Nanobody edits against ThiS

The target was ThiS from Verrucomicrobiota, a small sulfur-carrier protein of thiamine biosynthesis. The modelled site ran along strands near its N-terminus and took in neighbouring loops and part of a helix. The binder was a 125-residue nanobody. All structures and outcomes here were predicted, and none was measured.

Target sequence: MAAKVIVFMNGKARQVNSDRTVMEIVGEMKLEPSSVLVERNGEALLRQEWGEKKVEHGDRLEFVKVVAGG

Starting nanobody: QVQLVESGGGLVQAGGSLRLSCAASGRTSSINQVGWFRQAPGKEREFVAAIYWRSGSAYYADSVKGRFTISRDNAKNTVYLQMNSLKPEDTAVYYCAADDEDYTDPIIDVDDWYWGQGTQVTVSS

Folding the sequences together gives this model.
């Protein structure tokens, strides 16, 4: 049985599998990767890190949609 | 369907100890983990501690590490929260909550877990 951890996504507590990367979470939220920026625990994650950074208990993830200038 | 009942709350002096209990009944075979959460008036509910039902592995919020211990009594379907070195800022309503392994969604809102009714803990100086 996979361990499940609690993370905060835009302030809401969510349960996810502990083996999930940030990229997998973006996909599971049905977000377009090119249209979103991710901060983890107050620090922006580089896009190249999304595929390797796995979530940990207590992580605070902020997903900010990129809006074309305007 | 899982029912959870908290008990053991009360008034305690700062520096004191208290043990909360969370008794589970119903379809307890569907539980993967049980967690404790707390909410002070006017504040957001915050995570305190959780334990995996089968392995007994536990994890804690930073604010309670070293002071609180979560444990499970397999024979009684009961989870405990031993709270030591209590501080006034630990004052809150404490809730236990349990997940449901039958949920297959990759991301689950913790508000949709099974929740107890809560037990009040008040720590006086």
């Amino acid at each position: 049985m996979a361990a499940k951890v609690i993370v905060f996504m835009n302030g809401k507590a969510r349960q996810v599998n502990s083996d999930r990367t940030v990229m997998e979470i973006v996909g599971e939220m049905k977000l377009e990767p090119s249209s979103v920026l991710v901060e983890r625990n107050g620090e922006a994650l580089l896009r190249q890190e999304w595929g390797e950074k796995k979530v940990e208990h207590g992580d605070r993830l902020e997903f900010v949609k990129v809006v074309a200038g305007g | 369907q899982v029912q959870l009942v908290e008990s053991g709350g009360g008034l305690v002096q700062a520096g004191g100890s208290l043990r909360l209990s969370c008794a589970a009944s119903g379809r307890t075979s569907s539980i993967n983990q049980v967690g404790w959460f707390r909410q002070a008036p006017g504040k957001e509910r915050e995570f305190v501690a959780a334990i995996y039902w089968r392995s007994g592995s536990a994890y804690y919020a930073d604010s309670v590490k070293g002071r609180f211990t979560i444990s499970r009594d397999n024979a009684k379907n009961t989870v405990y929260l031993q709270m030591n070195s209590l501080k006034p800022e630990d004052t809150a309503v404490y809730y236990c909550a349990a997940d449901d392994e039958d949920y297959t969604d990759p991301i689950i809102d913790v508000d949709d877990w099974y929740w107890g009714q809560g037990t009040q803990v008040t720590v006086s100086s």

Numbering is sequential along each chain and follows no antibody scheme. At the start, the binder's CDR3 lay along target Ala13 to Val16 and reached Glu28. CDR1 and CDR2 met target Lys4, and framework Phe37 and Phe47 rested against target Ile6. Each mutant was made from the running best, initially this starting design.

Mutant 1. For the Ser29Phe variant, predicted affinity declined. Ser29, in CDR1, had made no lasting contact with the target, and the mutant could not be placed with confidence. The contacts do not explain this, though a large aromatic ring may have disturbed the loop.

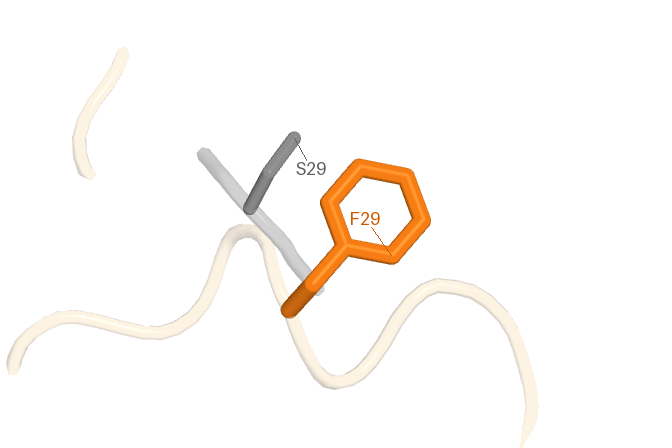
Ser29Phe, with no target residue near enough to draw; close-ups show the old side chain in gray, the new in orange and target residues in blue. In every panel, a dashed line is a polar contact in that particular model; the text counts only contacts that most of the models share.

Mutant 2. Computationally, the binder carrying Val110Phe bound very unfavorably compared with the running best. In CDR3, Val110 had nestled against target Ile6, Ala13 and Arg14, sharing a backbone hydrogen bond with Ala13. No reliable complex emerged with phenylalanine, which was probably too bulky where the two backbones came together.

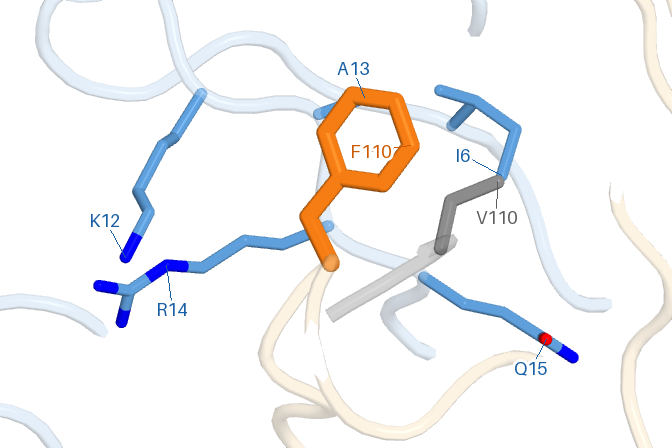
Val110Phe with target Ile6 and Lys12 to Gln15.

Mutant 3. What Asn32Tyr produced was tighter predicted binding, and it became the running best. Asn32, in CDR1, had only grazed target Lys4. Tyrosine lay against Ala3 and Lys4 and hydrogen-bonded to the Lys4 backbone, while binder Tyr52 lost its contact with Ala3. The larger side chain apparently filled a gap, offering both a flat surface and a polar group.

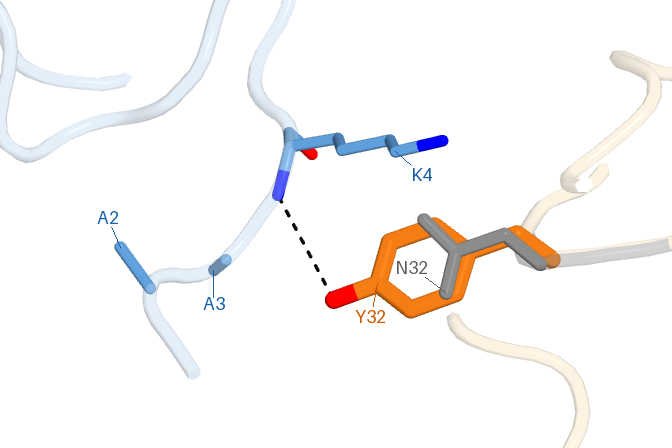
Asn32Tyr with target Ala2, Ala3 and Lys4.

Mutant 4. For the Tyr103His variant, computed affinity fell sharply. Tyr103, in CDR3, had merely brushed target Lys4, yet histidine left the binder without a dependable placement. So faint a contact does not account for so large an effect.

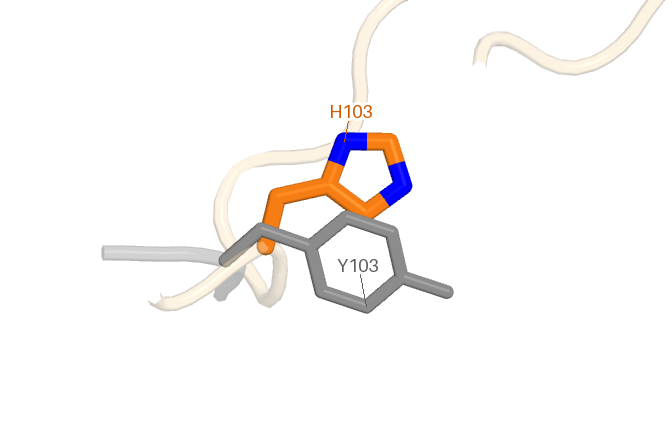
Tyr103His laid onto the earlier design's pose, with no target residue near enough to draw.

Mutant 5. Computationally, the binder carrying Gln33Lys bound far less favorably than the running best. Gln33, in CDR1, had hydrogen-bonded to the backbone of target Lys4, and the mutant's position was uncertain. Lysine cannot accept hydrogen bonds as an amide does, and its charge may have been unwelcome beside the target's own lysine.

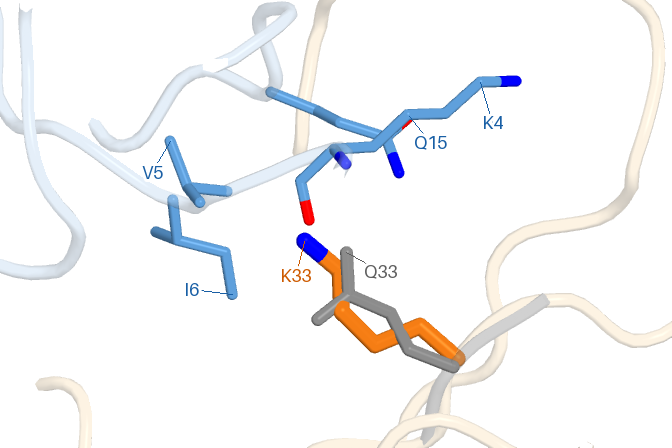
Gln33Lys laid onto the earlier design's pose, with target Lys4, Val5, Ile6 and Gln15.

Mutant 6. Tyr52Pro produced tighter predicted binding and was carried forward alongside Tyr32. Tyr52, in CDR2, had hydrogen-bonded to the backbone of target Lys4, whereas proline made no steady contact. Binder Tyr59 also slipped away from target Ile6. These losses do not explain the gain; proline may have stiffened CDR2 or relieved crowding near Tyr32.

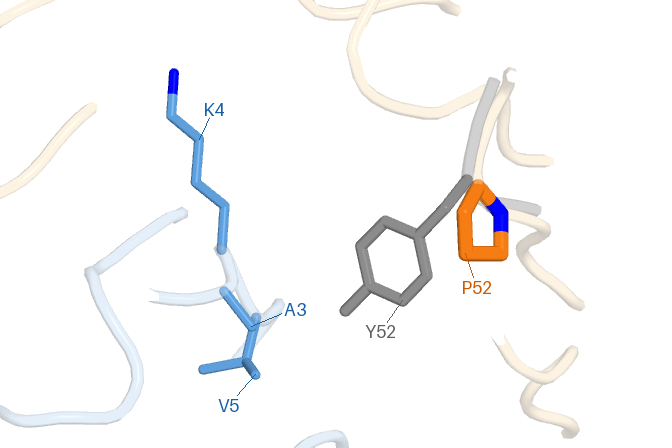
Tyr52Pro with target Ala3, Lys4 and Val5.

Mutant 7. For the Asp109Thr variant, predicted affinity dropped steeply. Asp109, in CDR3, had formed a salt bridge with target Lys12 and leaned against Arg14. With threonine, no convincing complex was found. Removing a negative charge beside two basic residues was a plausible cause.

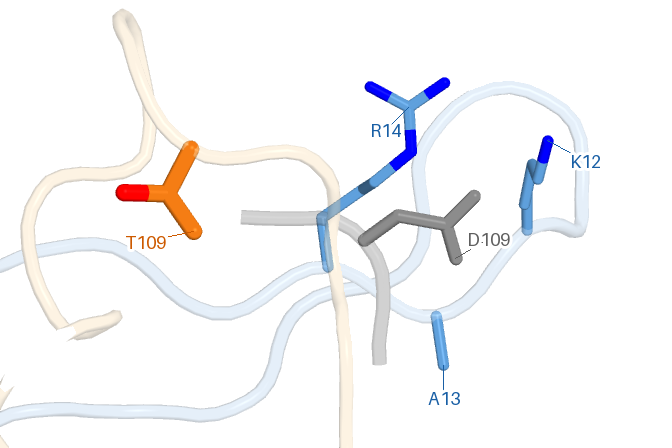
Asp109Thr laid onto the earlier design's pose, with target Lys12, Ala13 and Arg14.

Mutant 8. Computationally, the binder carrying Gln33Asn bound unfavorably compared with the running best. Asparagine kept the hydrogen bond to the target's Lys4 backbone, so no lost contact accounts for the decline. Being one carbon shorter, it may have reached that backbone with poorer geometry.

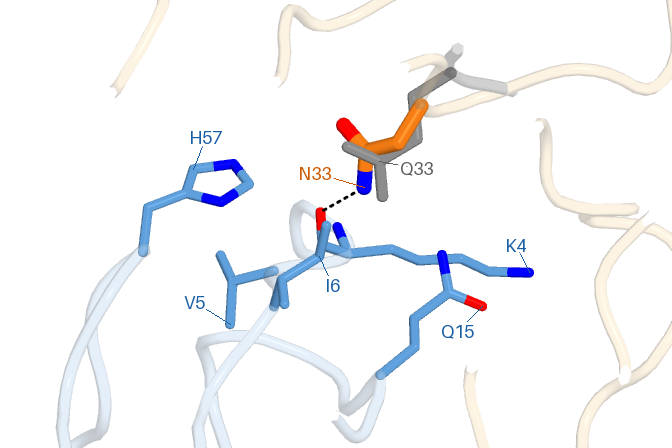
Gln33Asn with target Lys4, Val5, Ile6, Gln15 and His57.

Mutant 9. What Ile108Lys produced was much weaker predicted binding. Ile108, in CDR3, had shared a backbone hydrogen bond with target Gln15, and the mutant had no well-defined position. Lysine could in principle make the same bond, suggesting that the branched, hydrophobic isoleucine helped hold the loop in shape.

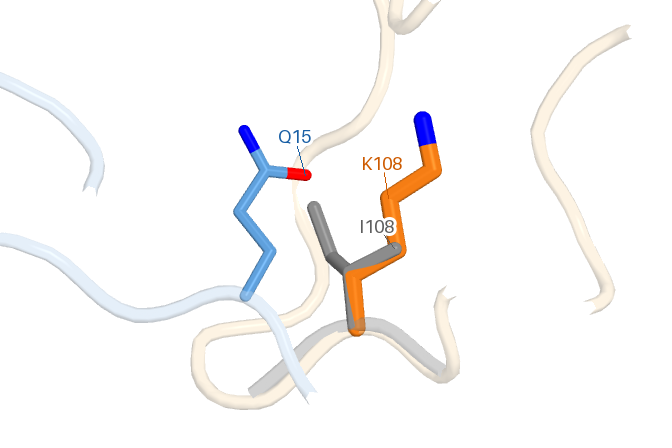
Ile108Lys with target Gln15.

Mutant 10. For the Asp109Trp variant, computed affinity declined greatly. The binder gave up the aspartate that had engaged target Lys12 and Arg14, and could not be docked reliably. A large aromatic failed as the small threonine had, pointing to the missing carboxylate more than to size.

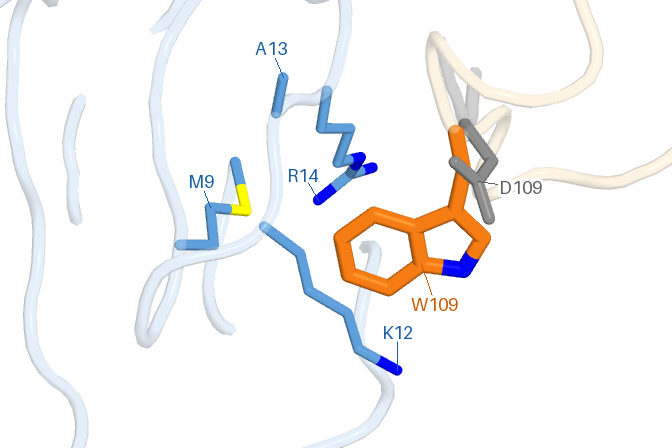
Asp109Trp with target Met9, Lys12, Ala13 and Arg14.

Mutant 11. Computationally, the binder carrying Trp113Phe bound less favorably than the running best. Trp113, in CDR3, had spanned target Ile6 and Gln15, but phenylalanine reached only Gln15. Binder Gln33 also switched its hydrogen bond from the Lys4 backbone to Gln15. The larger indole seemed necessary to cover both target strands.

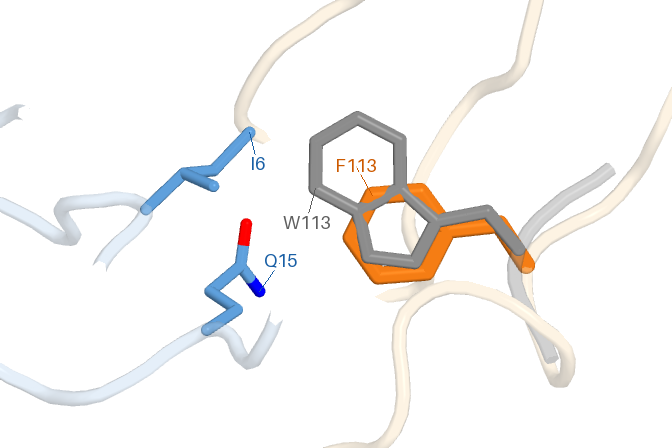
Trp113Phe with target Ile6 and Gln15.

Mutant 12. Tyr103Asn produced tighter predicted binding and joined Tyr32 and Pro52 in the running best. Like tyrosine, asparagine scarcely met target Lys4. Elsewhere, binder Tyr59 regained contact with target Ile6, and Trp113 gained a hydrogen bond to Gln15. The benefit was probably indirect, through CDR3's shape. Smaller size alone was a poor explanation, given the earlier result with histidine.

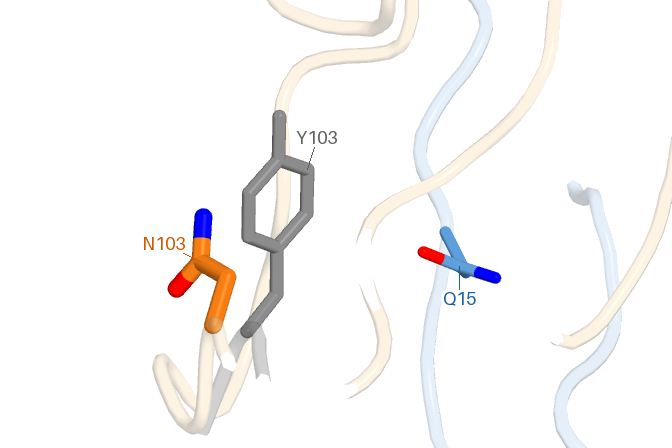
Tyr103Asn with target Gln15.

Mutant 13. For the Asp99Asn variant, predicted affinity fell a long way. At this CDR3 position, both residues touched and hydrogen-bonded to target Gln15, and binder Ile108 even added a contact with Gln15. The contacts therefore do not explain the loss. Aspartate's charge may have strengthened the bond or complemented nearby target Lys4.

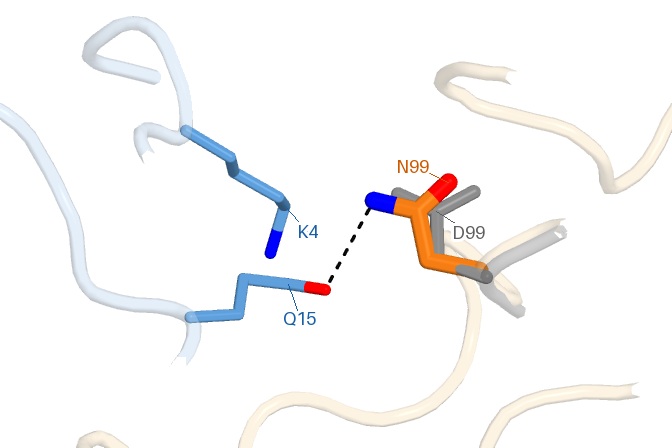
Asp99Asn with target Lys4 and Gln15.

Mutant 14. Computationally, the binder carrying the reversion Tyr32Asn bound unfavorably compared with the running best. Tyrosine's packing against target Ala3 and Lys4 and its hydrogen bond gave way to glancing contacts with Lys4 and Gln15. Binder Gln33 lost its bond to the Lys4 backbone too. A new backbone hydrogen bond between binder Asn103 and Lys4, and contact between Ile108 and Gln15, evidently did not compensate.

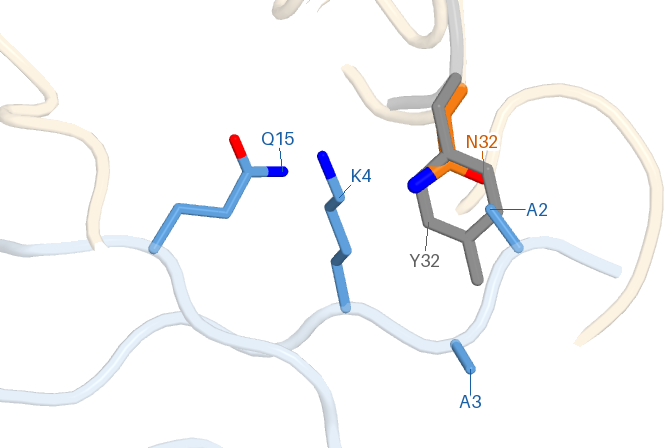
Tyr32Asn with target Ala2, Ala3, Lys4 and Gln15.

Mutant 15. Pro106Thr left predicted binding essentially unaltered and was not kept. Pro106, in CDR3, had rested against Glu28 on the target's helix. Threonine preserved that contact and added one with Arg20, while binder Tyr32 lost touch with Ala3. This edge of the interface appeared to accept either compact side chain.

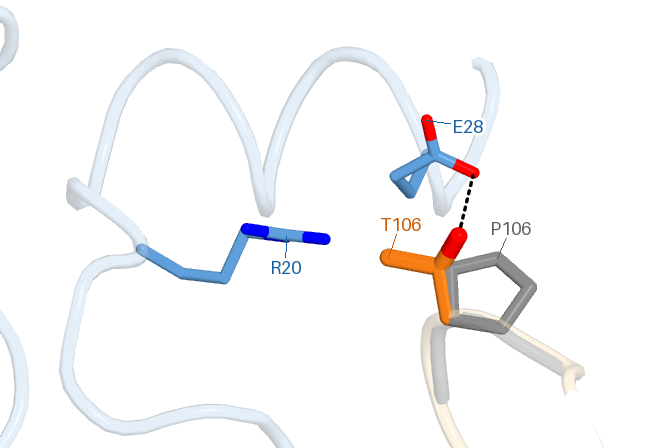
Pro106Thr with target Arg20 and Glu28.

Mutant 16. For the Gln33Ile variant, computed affinity declined sharply. The hydrogen bond to the target's Lys4 backbone disappeared, and isoleucine only skimmed Ile6 and Gln15. Together with lysine and asparagine, this suggested that the position needed both an amide and glutamine's reach.

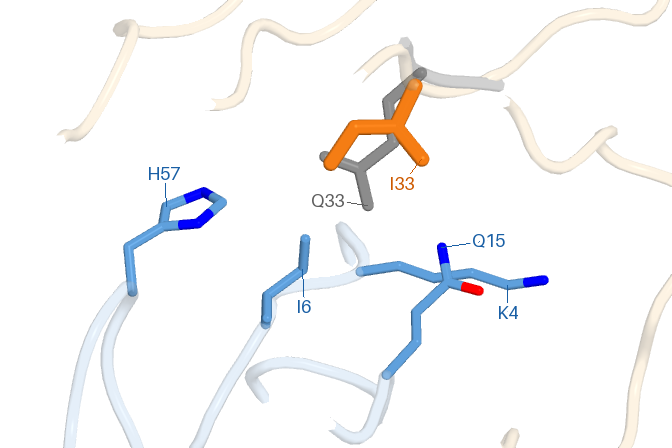
Gln33Ile with target Lys4, Ile6, Gln15 and His57.

Mutant 17. Computationally, the binder carrying Tyr32Arg bound far less favorably than the running best. Arginine touched target Lys4 and hydrogen-bonded to Gln15, but brought a positive charge close to Lys4 and gave up tyrosine's Ala3 contact and bond to the Lys4 backbone. Binder Ile108 gained contact with Gln15, while Gln33 and Trp113 lost their hydrogen bonds to the target. Repulsion may explain why arginine fared worse than neutral asparagine.

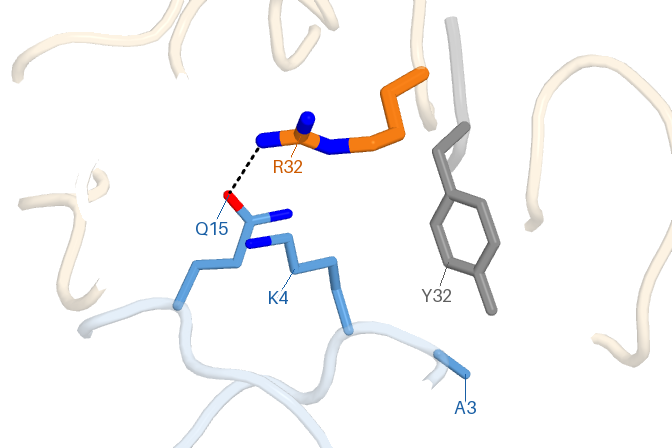
Tyr32Arg with target Ala3, Lys4 and Gln15.

Mutant 18. What Asp109Gly produced was much weaker predicted binding. In this running best, Asp109 lay against target Arg14 without the earlier Lys12 salt bridge, yet glycine still left no trustworthy complex. That one bridge was therefore unlikely to be the whole story. Aspartate may have supplied broader charge complementarity or supported the loop's shape.

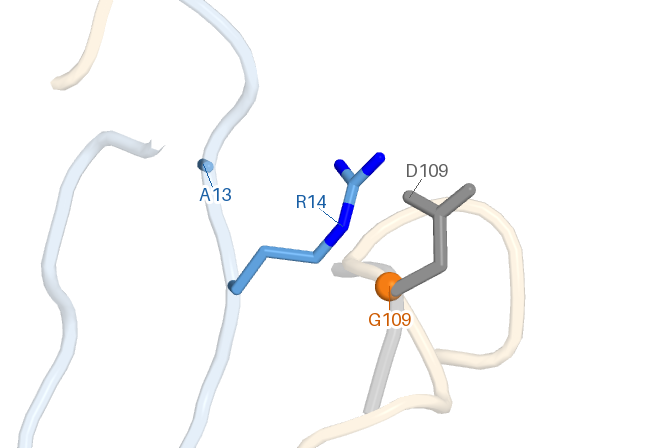
Asp109Gly laid onto the earlier design's pose, with target Ala13 and Arg14.

The best design overall was mutant 12, carrying Asn32Tyr/Tyr52Pro/Tyr103Asn. It was predicted to bind far better than the start, with a confidently modelled interface.

Final nanobody: QVQLVESGGGLVQAGGSLRLSCAASGRTSSIYQVGWFRQAPGKEREFVAAIPWRSGSAYYADSVKGRFTISRDNAKNTVYLQMNSLKPEDTAVYYCAADDEDNTDPIIDVDDWYWGQGTQVTVSS

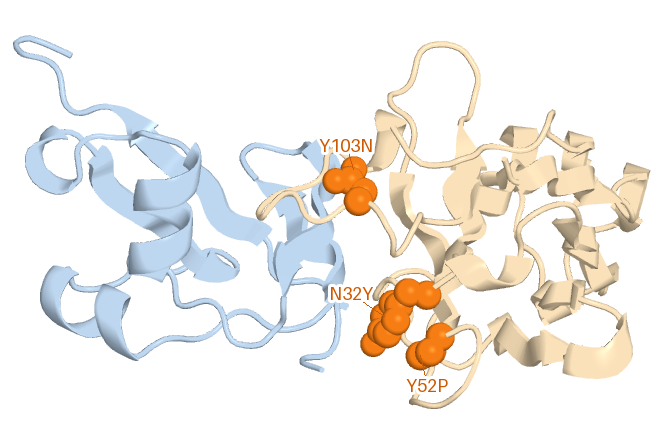
The whole final complex, with the target in pale blue, the binder in pale orange and the side chains at Asn32Tyr/Tyr52Pro/Tyr103Asn as orange spheres.

The predictions favored a binder that paired its CDR3 backbone with target Ala13 and Gln15, through compact, branched Val110 and Ile108. Around that pairing, they favored aspartate at binder 109 beside target Arg14, aspartate at 99 facing Gln15, and tryptophan at 113 spanning Ile6 and Gln15. At the target's Lys4 backbone, they preferred tyrosine at binder 32 and glutamine at 33. Binder Ile107, against target Met9, Arg14, Val16 and Glu28, and Phe47 and Tyr59, around Ile6, also carried the interface but were never varied.

Proline at binder 52 and asparagine at 103 were favored despite little direct contact, and 106 tolerated threonine. The predictions disfavored positive charge at binder 32, 33 or 108, loss of either aspartate, phenylalanine at 29, 110 or 113, histidine at 103, and a shorter or nonpolar side chain at 33.